A nanobody against a DUF1801 protein from Desulfotomaculum

The target is a DUF1801 domain-containing protein from Desulfotomaculum sp., possibly just one domain of it. The site is its N-terminal helix and the neighbouring strands and loops. Nothing here has been assayed, and all structures and effects on binding are model predictions.

Target sequence: MYTKLIIDTLETLNTFDQIVVQIDQISSELRGRYMIFKARVLLLDGTNLRIYRAWKDGLEVVYNYYWLDQNNQLIIGWDNSHEVKGISTSPHHKHMGKQNIRVASDEITLANILNVIRDKILKS

Starting nanobody, 121 residues: QVQLQESGGGLVQAGGSLRLSCAASGRTSRISMVGWFRQAPGTEREFVAAIIVSKGNTYYADSVKGRFTISIDKAKNTVYLQMNSLKPEDTAVYYCAASDSAGSDEDSVYWGQGTQVTVSS

This is the structural model for those sequences.
């Protein structure tokens, strides 16, 4: 059952209520053997985080966490949706800046990603 | 250790309203989040709404936002789902779920037996 995975995602977001203004566009869908969860997180500085998580047989197989500015341009994207040669954490990687430059990332949990975002928002 | 009992389902015409209740008993002190899920025939359970017990923060599936309201009466250990502007596609068995803050798997989620909501056109 995928219910705890959805609940855990929402509980993690709740622990970052210092920067989370609103969570919307929440949906869950079972497509074949995949459970797909999506949400949009509106952040304190007017930026937003787009969440996509997919599990197959109870194991997370895909995540996309894309942090977007007020014009929906990418700030940092974290995902594991394909192999990227030359990155030591492949398939885990993040996207930096407008040119979508892919670099290694050990920020592979939603909580770690939210810590990065919180620190950047609160530092400014 | 936690028992959940849903009530309030029934048959209603499109555009109507229902209020579902989820009464909790047992060792409820460790419940961190309570949510509603629903399952229509031929589909799997889908998320509807959730509330954080300690803070009262609420979350809604996009399909119900603006029409459904989740709330909690801590004195009665009861969570409510007010469903307004009901549509035929809201027809489903509605399940209450409660999450134990100490657990990390599906065994830490408690379920009610479900209540049928049927919305006729």
């Amino acid at each position: 059952m995928y219910t705890k995975l959805i609940i855990d995602t929402l509980e993690t977001l709740n622990t970052f209520d210092q920067i989370v203004v609103q969570i919307d566009q929440i949906s869950s869908e079972l497509r074949g053997r995949y459970m797909i969860f999506k949400a949009r997180v509106l952040l304190l500085d007017g930026t937003n985080l787009r969440i996509y998580r997919a599990w197959k047989d109870g194991l997370e197989v895909v995540y996309n966490y894309y942090w977007l500015d007020q014009n929906n341009q990418l700030i940092i994207g974290w995902d594991n949706s394909h192999e990227v040669k030359g990155i030591s954490t492949s398939p885990h990687h993040k996207h930096m800046g407008k040119q979508n430059i892919r670099v290694a990332s050990d920020e592979i949990t939603l909580a770690n990603i939210l810590n990065v975002i919180r620190d950047k928002i609160l530092k400014s | 250790q936690v028992q959940l009992q849903e009530s309030g389902g029934g048959l209603v015409q499109a555009g109507g309203s229902l209020r579902l209740s989820c009464a909790a008993s047992g060792r409820t002190s460790r419940i961190s989040m309570v949510g509603w899920f629903r399952q229509a025939p031929g589909t799997e359970r889908e998320f509807v709404a959730a509330i954080i017990v300690s803070k009262g923060n609420t979350y809604y599936a996009d399909s119900v936002k603006g029409r459904f309201t989740i709330s909690i009466d801590k004195a009665k250990n009861t969570v409510y789902l007010q469903m307004n502007s009901l549509k035929p596609e809201d027809t489903a068995v509605y399940y209450c779920a409660a999450s134990d803050s100490a657990g990390s798997d599906e065994d830490s989620v408690y379920w009610g037996q479900g209540t049928q909501v049927t919305v006729s056109s």

Numbering runs sequentially along each chain, without an antibody scheme. The target's helix offers hydrophobic Ile6, Ile7 and Leu10 among polar Lys4, Glu11 and Asn14. The binder's CDR3 lies near Lys4, CDR1 meets Glu11, and CDR2 reaches Asn14 and the loop residue Asp17. Each mutant is made from the current lead, initially the starting nanobody.

The first mutant combines Gly103 to Asp with Ser108 to Val in CDR3, and is probably a worse binder. Gly103 loses its backbone hydrogen bond to the target's Lys4, and neither new residue makes steady contact. The binder's Asp107 now rests against Lys4, but Glu106 stops packing on Lys4 and Met1. The loop seems to rearrange, though neither change can be blamed individually.

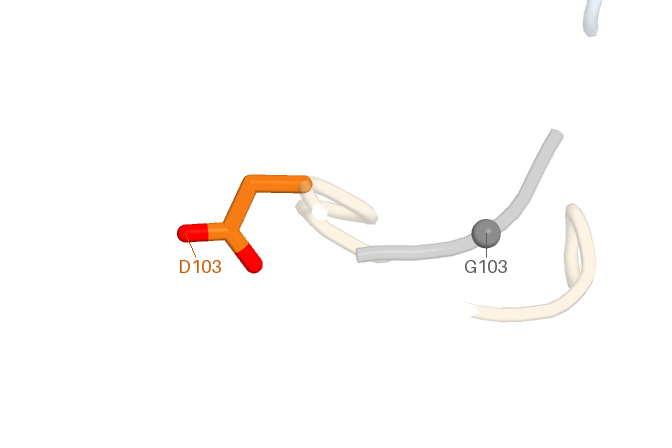
Gly103 to Asp, with the old binder overlaid on the new pose, old side chain gray and new orange; target residues, blue in these close-ups, are too distant to appear. Each close-up shows one of several predicted models, with close polar atoms joined by dashes; some don't hold up in repeat predictions, and the text doesn't count them.

With Met33 to Leu in CDR1, the mutant is predicted to bind about as strongly as the current lead. Methionine covers the target's Ile7, Leu10 and Glu11, while the shorter leucine misses Leu10. Hydrogen bonds from the binder's Tyr59 to Asn14 and Ser99 to Lys4 also go, at little apparent cost. Met33 stays.

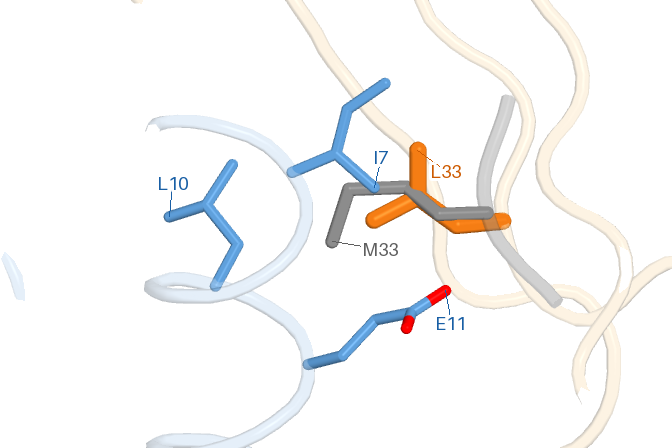
Met33 to Leu, with the target's Ile7, Leu10 and Glu11.

Ala50 to Leu in CDR2 makes the binder less sticky in the model. Alanine only grazes the target's Leu10, whereas leucine packs against Ile7. An added hydrophobic contact does not explain a loss, but the larger side chain may crowd the interface.

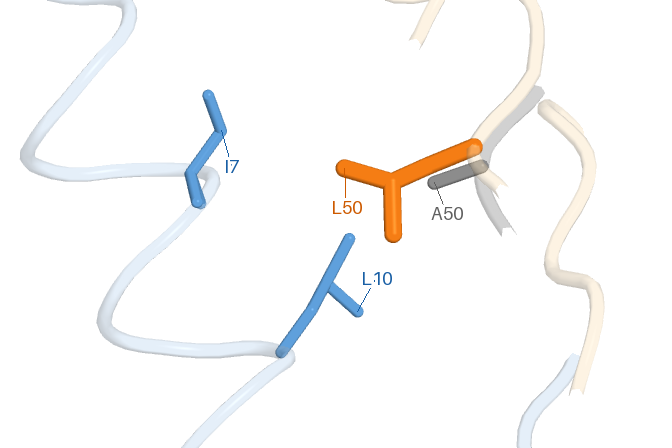
Ala50 to Leu, with the target's Ile7 and Leu10.

Against the current lead, Lys55 to His in CDR2 ranks lower for predicted binding. Lysine forms a salt bridge with the target's Asp17. Histidine, shorter and mostly uncharged, merely brushes Asn14, so the missing charge pair is the likely cause.

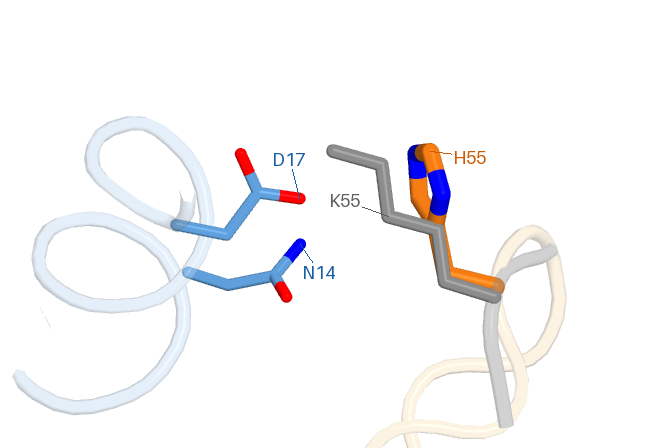
Lys55 to His, with the target's Asn14 and Asp17.

Ser99 to Asn with Val109 to Tyr, both in CDR3, probably gives a worse binder. Position 99 trades a hydrogen bond to the target's Lys4 and packing on Ile7 for a hydrogen bond to Glu11. Tyr109 keeps valine's contacts with Lys4 and Ile7 and adds a hydrogen bond to Asp8, while the binder's Glu106 leaves Met1. The two effects cannot be separated, and neither change is kept.

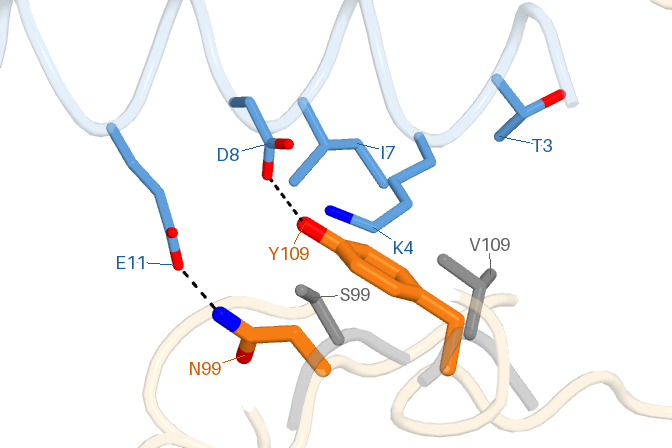
Val109 to Tyr and Ser99 to Asn, with the target's Thr3, Lys4, Ile7, Asp8 and Glu11.

The Asp105 to Asn mutant, in CDR3, is expected to bind about as well as the current lead. Aspartate hardly reaches the target's Lys4 and asparagine has no steady contact, so this charge seems to contribute little. Asp105 stays.

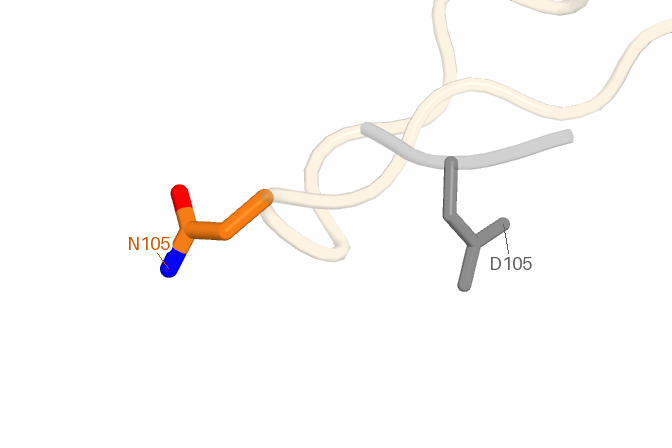
Asp105 to Asn, with the old binder overlaid on the new pose and no target residue near enough to draw.

Pairing Met33 to Leu with Asn57 to Asp in CDR2 makes the binder stickier in the model. Leu33 again covers the target's Ile7 and Glu11 but not Leu10. Asp57 retains asparagine's hydrogen bond to Asn14, despite bringing a like charge near the target's Asp17, and the binder's Lys55 gains hydrogen bonds to Asn14's side chain and backbone. Leu33 alone was neutral, which points to Asp57, perhaps by positioning Lys55, although it may need Leu33 to do so. This pair becomes the current lead.

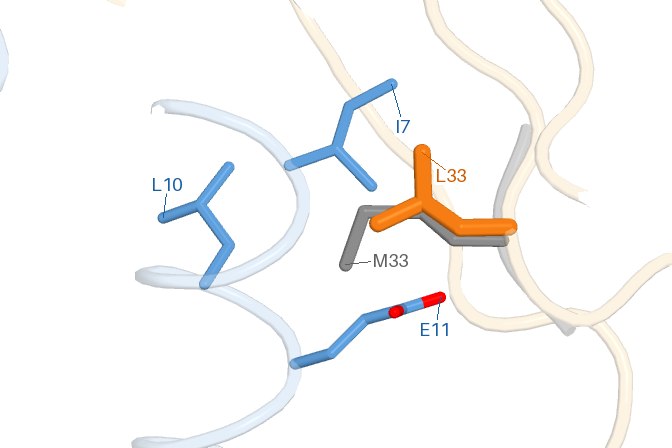
Met33 to Leu, with the target's Ile7, Leu10 and Glu11.

Compared with that lead, Ser99 to His ranks far lower for predicted binding. Histidine gives up serine's hydrogen bond to the target's Lys4, stays against Ile7, and both packs on and hydrogen bonds to Glu11. Further along the helix, the binder's Lys55 loses its hydrogen bonds to Asn14, suggesting that fitting the ring here disturbs CDR2's grip.

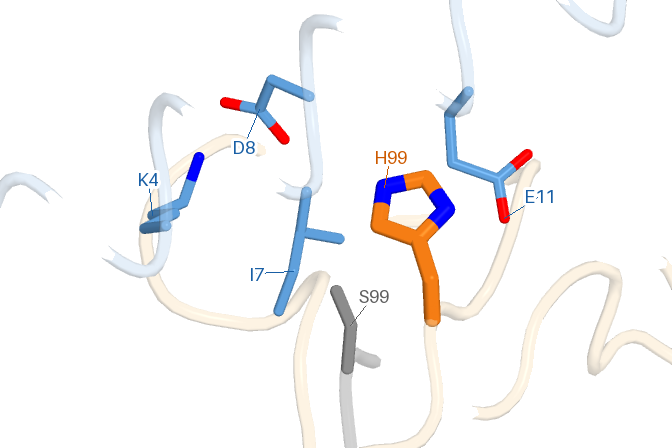
Ser99 to His, with the target's Lys4, Ile7, Asp8 and Glu11.

Ser108 to Gly is probably a much worse binder. Serine only skims the target's Lys4, and glycine makes no steady contact. The binder's Ser99 gains a hydrogen bond to Glu11, but Lys55 and Asp57 lose theirs to Asn14. A more flexible CDR3 may let the whole pose shift.

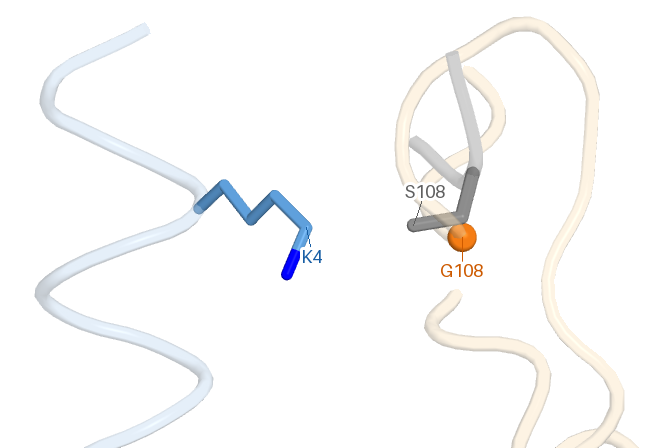
Ser108 to Gly, with the target's Lys4.

The Asp105 to Glu mutant is predicted to bind far less strongly than the current lead. Glutamate keeps the charge and loses only a marginal contact with the target's Lys4. The contacts do not explain so large a drop.

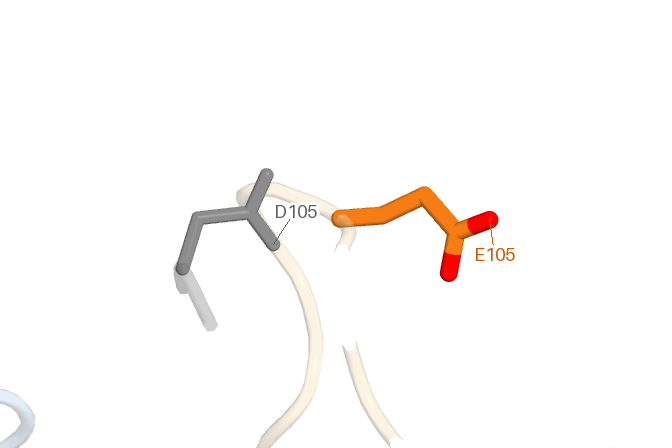
Asp105 to Glu, with the old binder overlaid on the new pose and no target residue within drawing range.

Ile52 to Glu in CDR2 leaves the modelled binder much less sticky. Both side chains pack on the target's Asn14, but with glutamate the binder's Lys55 and Asp57 no longer hydrogen bond to it. New contacts from Phe37 to the target's Ile7 and Ser99 to Glu11 do not compensate. Another carboxylate is plausibly unwelcome on a surface flanked by the target's Glu11 and Asp17.

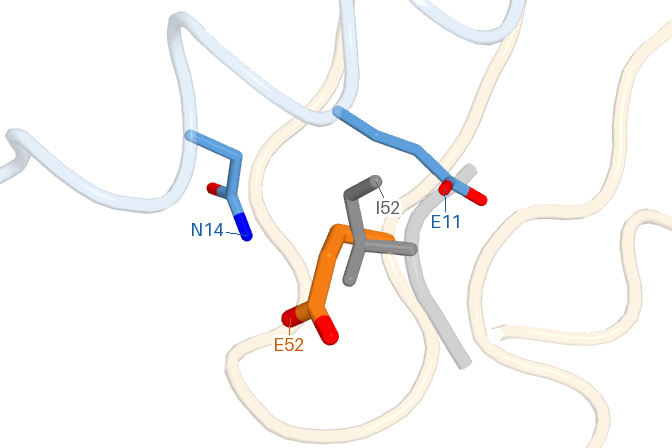
Ile52 to Glu, with the target's Glu11 and Asn14.

Set beside the current lead, Ala50 to Val ranks far lower for predicted binding. Valine loses alanine's light touch on the target's Leu10 and finds no steady partner. Again the binder's Phe37 gains Ile7 and Ser99 gains Glu11, while Lys55 and Asp57 lose their hydrogen bonds to Asn14. Together with the leucine result, this suggests little room at position 50.

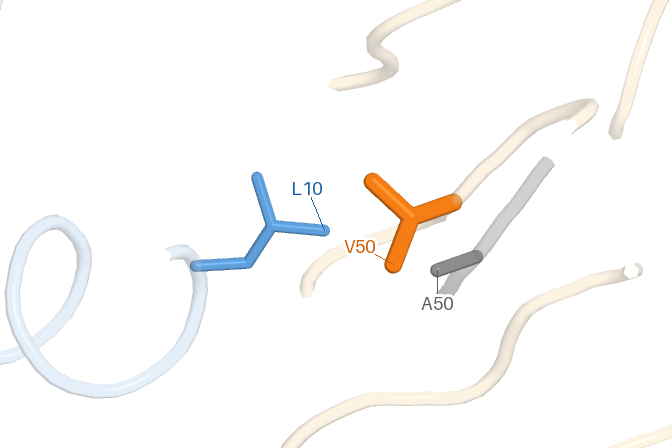
Ala50 to Val, with the target's Leu10.

Leu33 to Phe is probably a better binder. The ring meets the same target residues, Ile7 and Glu11, perhaps covering them more fully. Framework Glu44 gains packing on the target's Tyr2, and Asp57 no longer sits close to the like-charged Asp17, though the binder's Ser99 comes off Ile7. The current lead now carries Phe33 and Asp57.

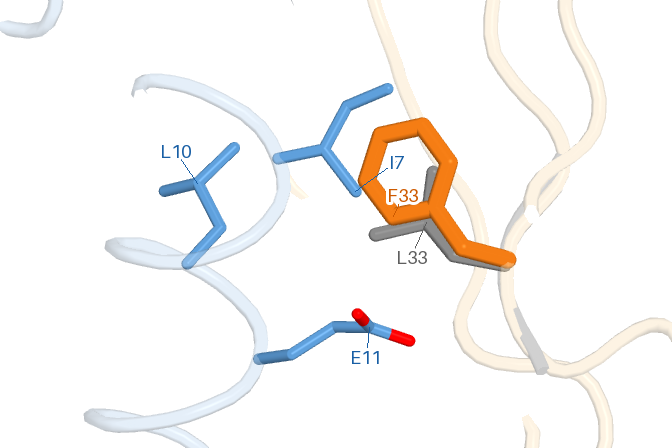
Leu33 to Phe, with the target's Ile7, Leu10 and Glu11.

The Phe33 to Tyr mutant is expected to bind far less strongly than the current lead. Where phenylalanine sat against the target's Ile7 and Glu11, tyrosine yields no reliable pose, so its contacts cannot be read. The hydroxyl may lack room or a partner on this hydrophobic patch.

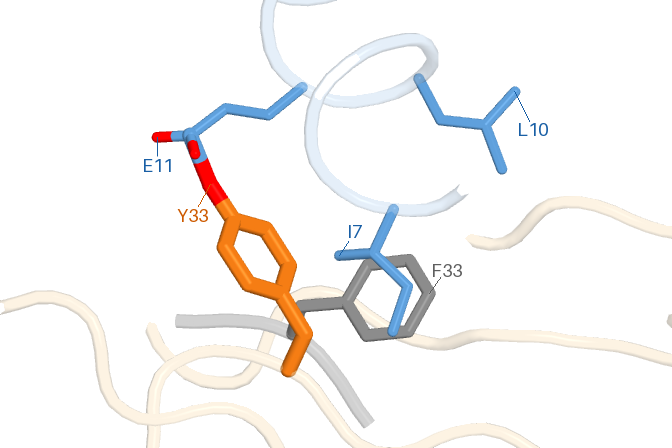
Phe33 to Tyr, with the target's Ile7, Leu10 and Glu11.

Ser99 to His, now made alongside Phe33, renders the binder stickier in the model. Serine's hydrogen bond to the target's Lys4 goes, as does one from the binder's Ser108, but histidine packs on Ile7 and Glu11 and hydrogen bonds to Glu11. This time Lys55 keeps its hold on Asn14. The same change was strongly unfavorable with Leu33, so its value evidently depends on position 33, perhaps because the two rings fit together against the helix. His99 joins the current lead.

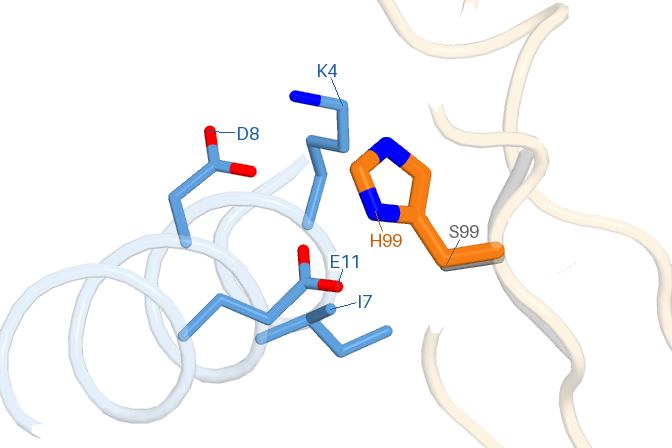
Ser99 to His, with the target's Lys4, Ile7, Asp8 and Glu11.

Relative to the current lead, Ser104 to Asp in CDR3 ranks about equally for predicted binding. Both residues only graze the target's Lys4, and the added negative charge forms no salt bridge with it. Ser104 stays.

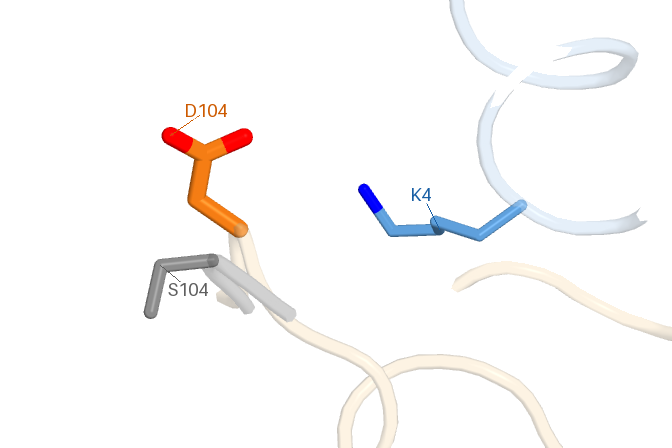
Ser104 to Asp, with the target's Lys4.

Lys55 to Asn with Ser104 to Trp probably gives a much worse binder. Asn55 still hydrogen bonds to the target's Asn14, but loses lysine's packing and backbone hydrogen bond there, along with the Asp17 salt bridge. Trp104 loses serine's faint contact with Lys4. The binder's Tyr59 gains packing on Ile26, while Glu106 loses its hydrogen bond to the Met1 backbone. Removing the lysine is a plausible cause, given the His55 result, but tryptophan may contribute.

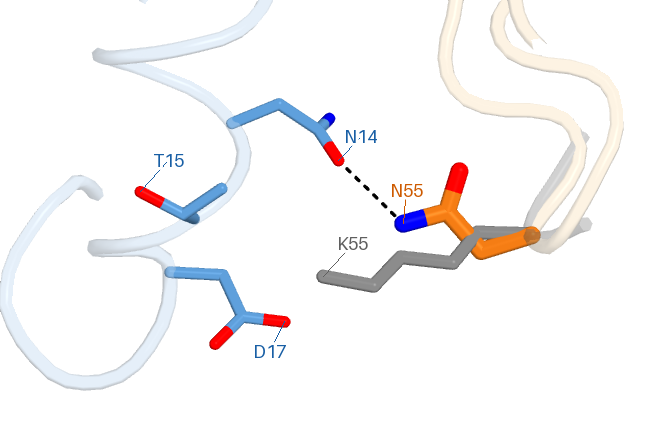
Lys55 to Asn, with the target's Asn14, Thr15 and Asp17.

The best design overall carries Met33 to Phe, Asn57 to Asp and Ser99 to His. It ranks far above the start for predicted binding, with a confidently modelled interface.

Final sequence: QVQLQESGGGLVQAGGSLRLSCAASGRTSRISFVGWFRQAPGTEREFVAAIIVSKGDTYYADSVKGRFTISIDKAKNTVYLQMNSLKPEDTAVYYCAAHDSAGSDEDSVYWGQGTQVTVSS

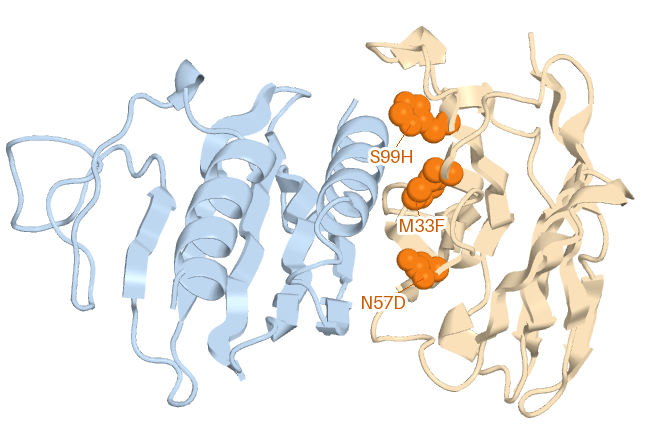
The final complex, target pale blue and binder pale orange, with side chains that differ from the start as orange spheres.

The predictions favor a binder that covers the target's Ile7, Leu10 and Glu11 with phenylalanine at position 33. Given that ring, histidine at 99 adds packing and a hydrogen bond to Glu11, which Ser32 also engages. Around the target's Asn14, they favor hydrophobic Ile52, hydrogen bonding from Asp57 and Tyr59, and a long, positive Lys55 that also reaches Asp17.

The framework contacts were never varied. The binder's Phe37, Phe47 and Trp111 between them cover the target's Thr3, Ile6, Ile7, Leu10 and Ile26, while Phe47 and Asp62 make backbone hydrogen bonds to Ser28 and Ile26, respectively.

In the binder, the predictions argue against tyrosine at 33, histidine at 99 alongside Leu33, enlarging Ala50, an acid at 52 and replacing Lys55. CDR3 tolerates Asp104 or Asn105 without predicted gain, but Glu105 and Gly108 are best avoided, even though those positions make little contact with the target.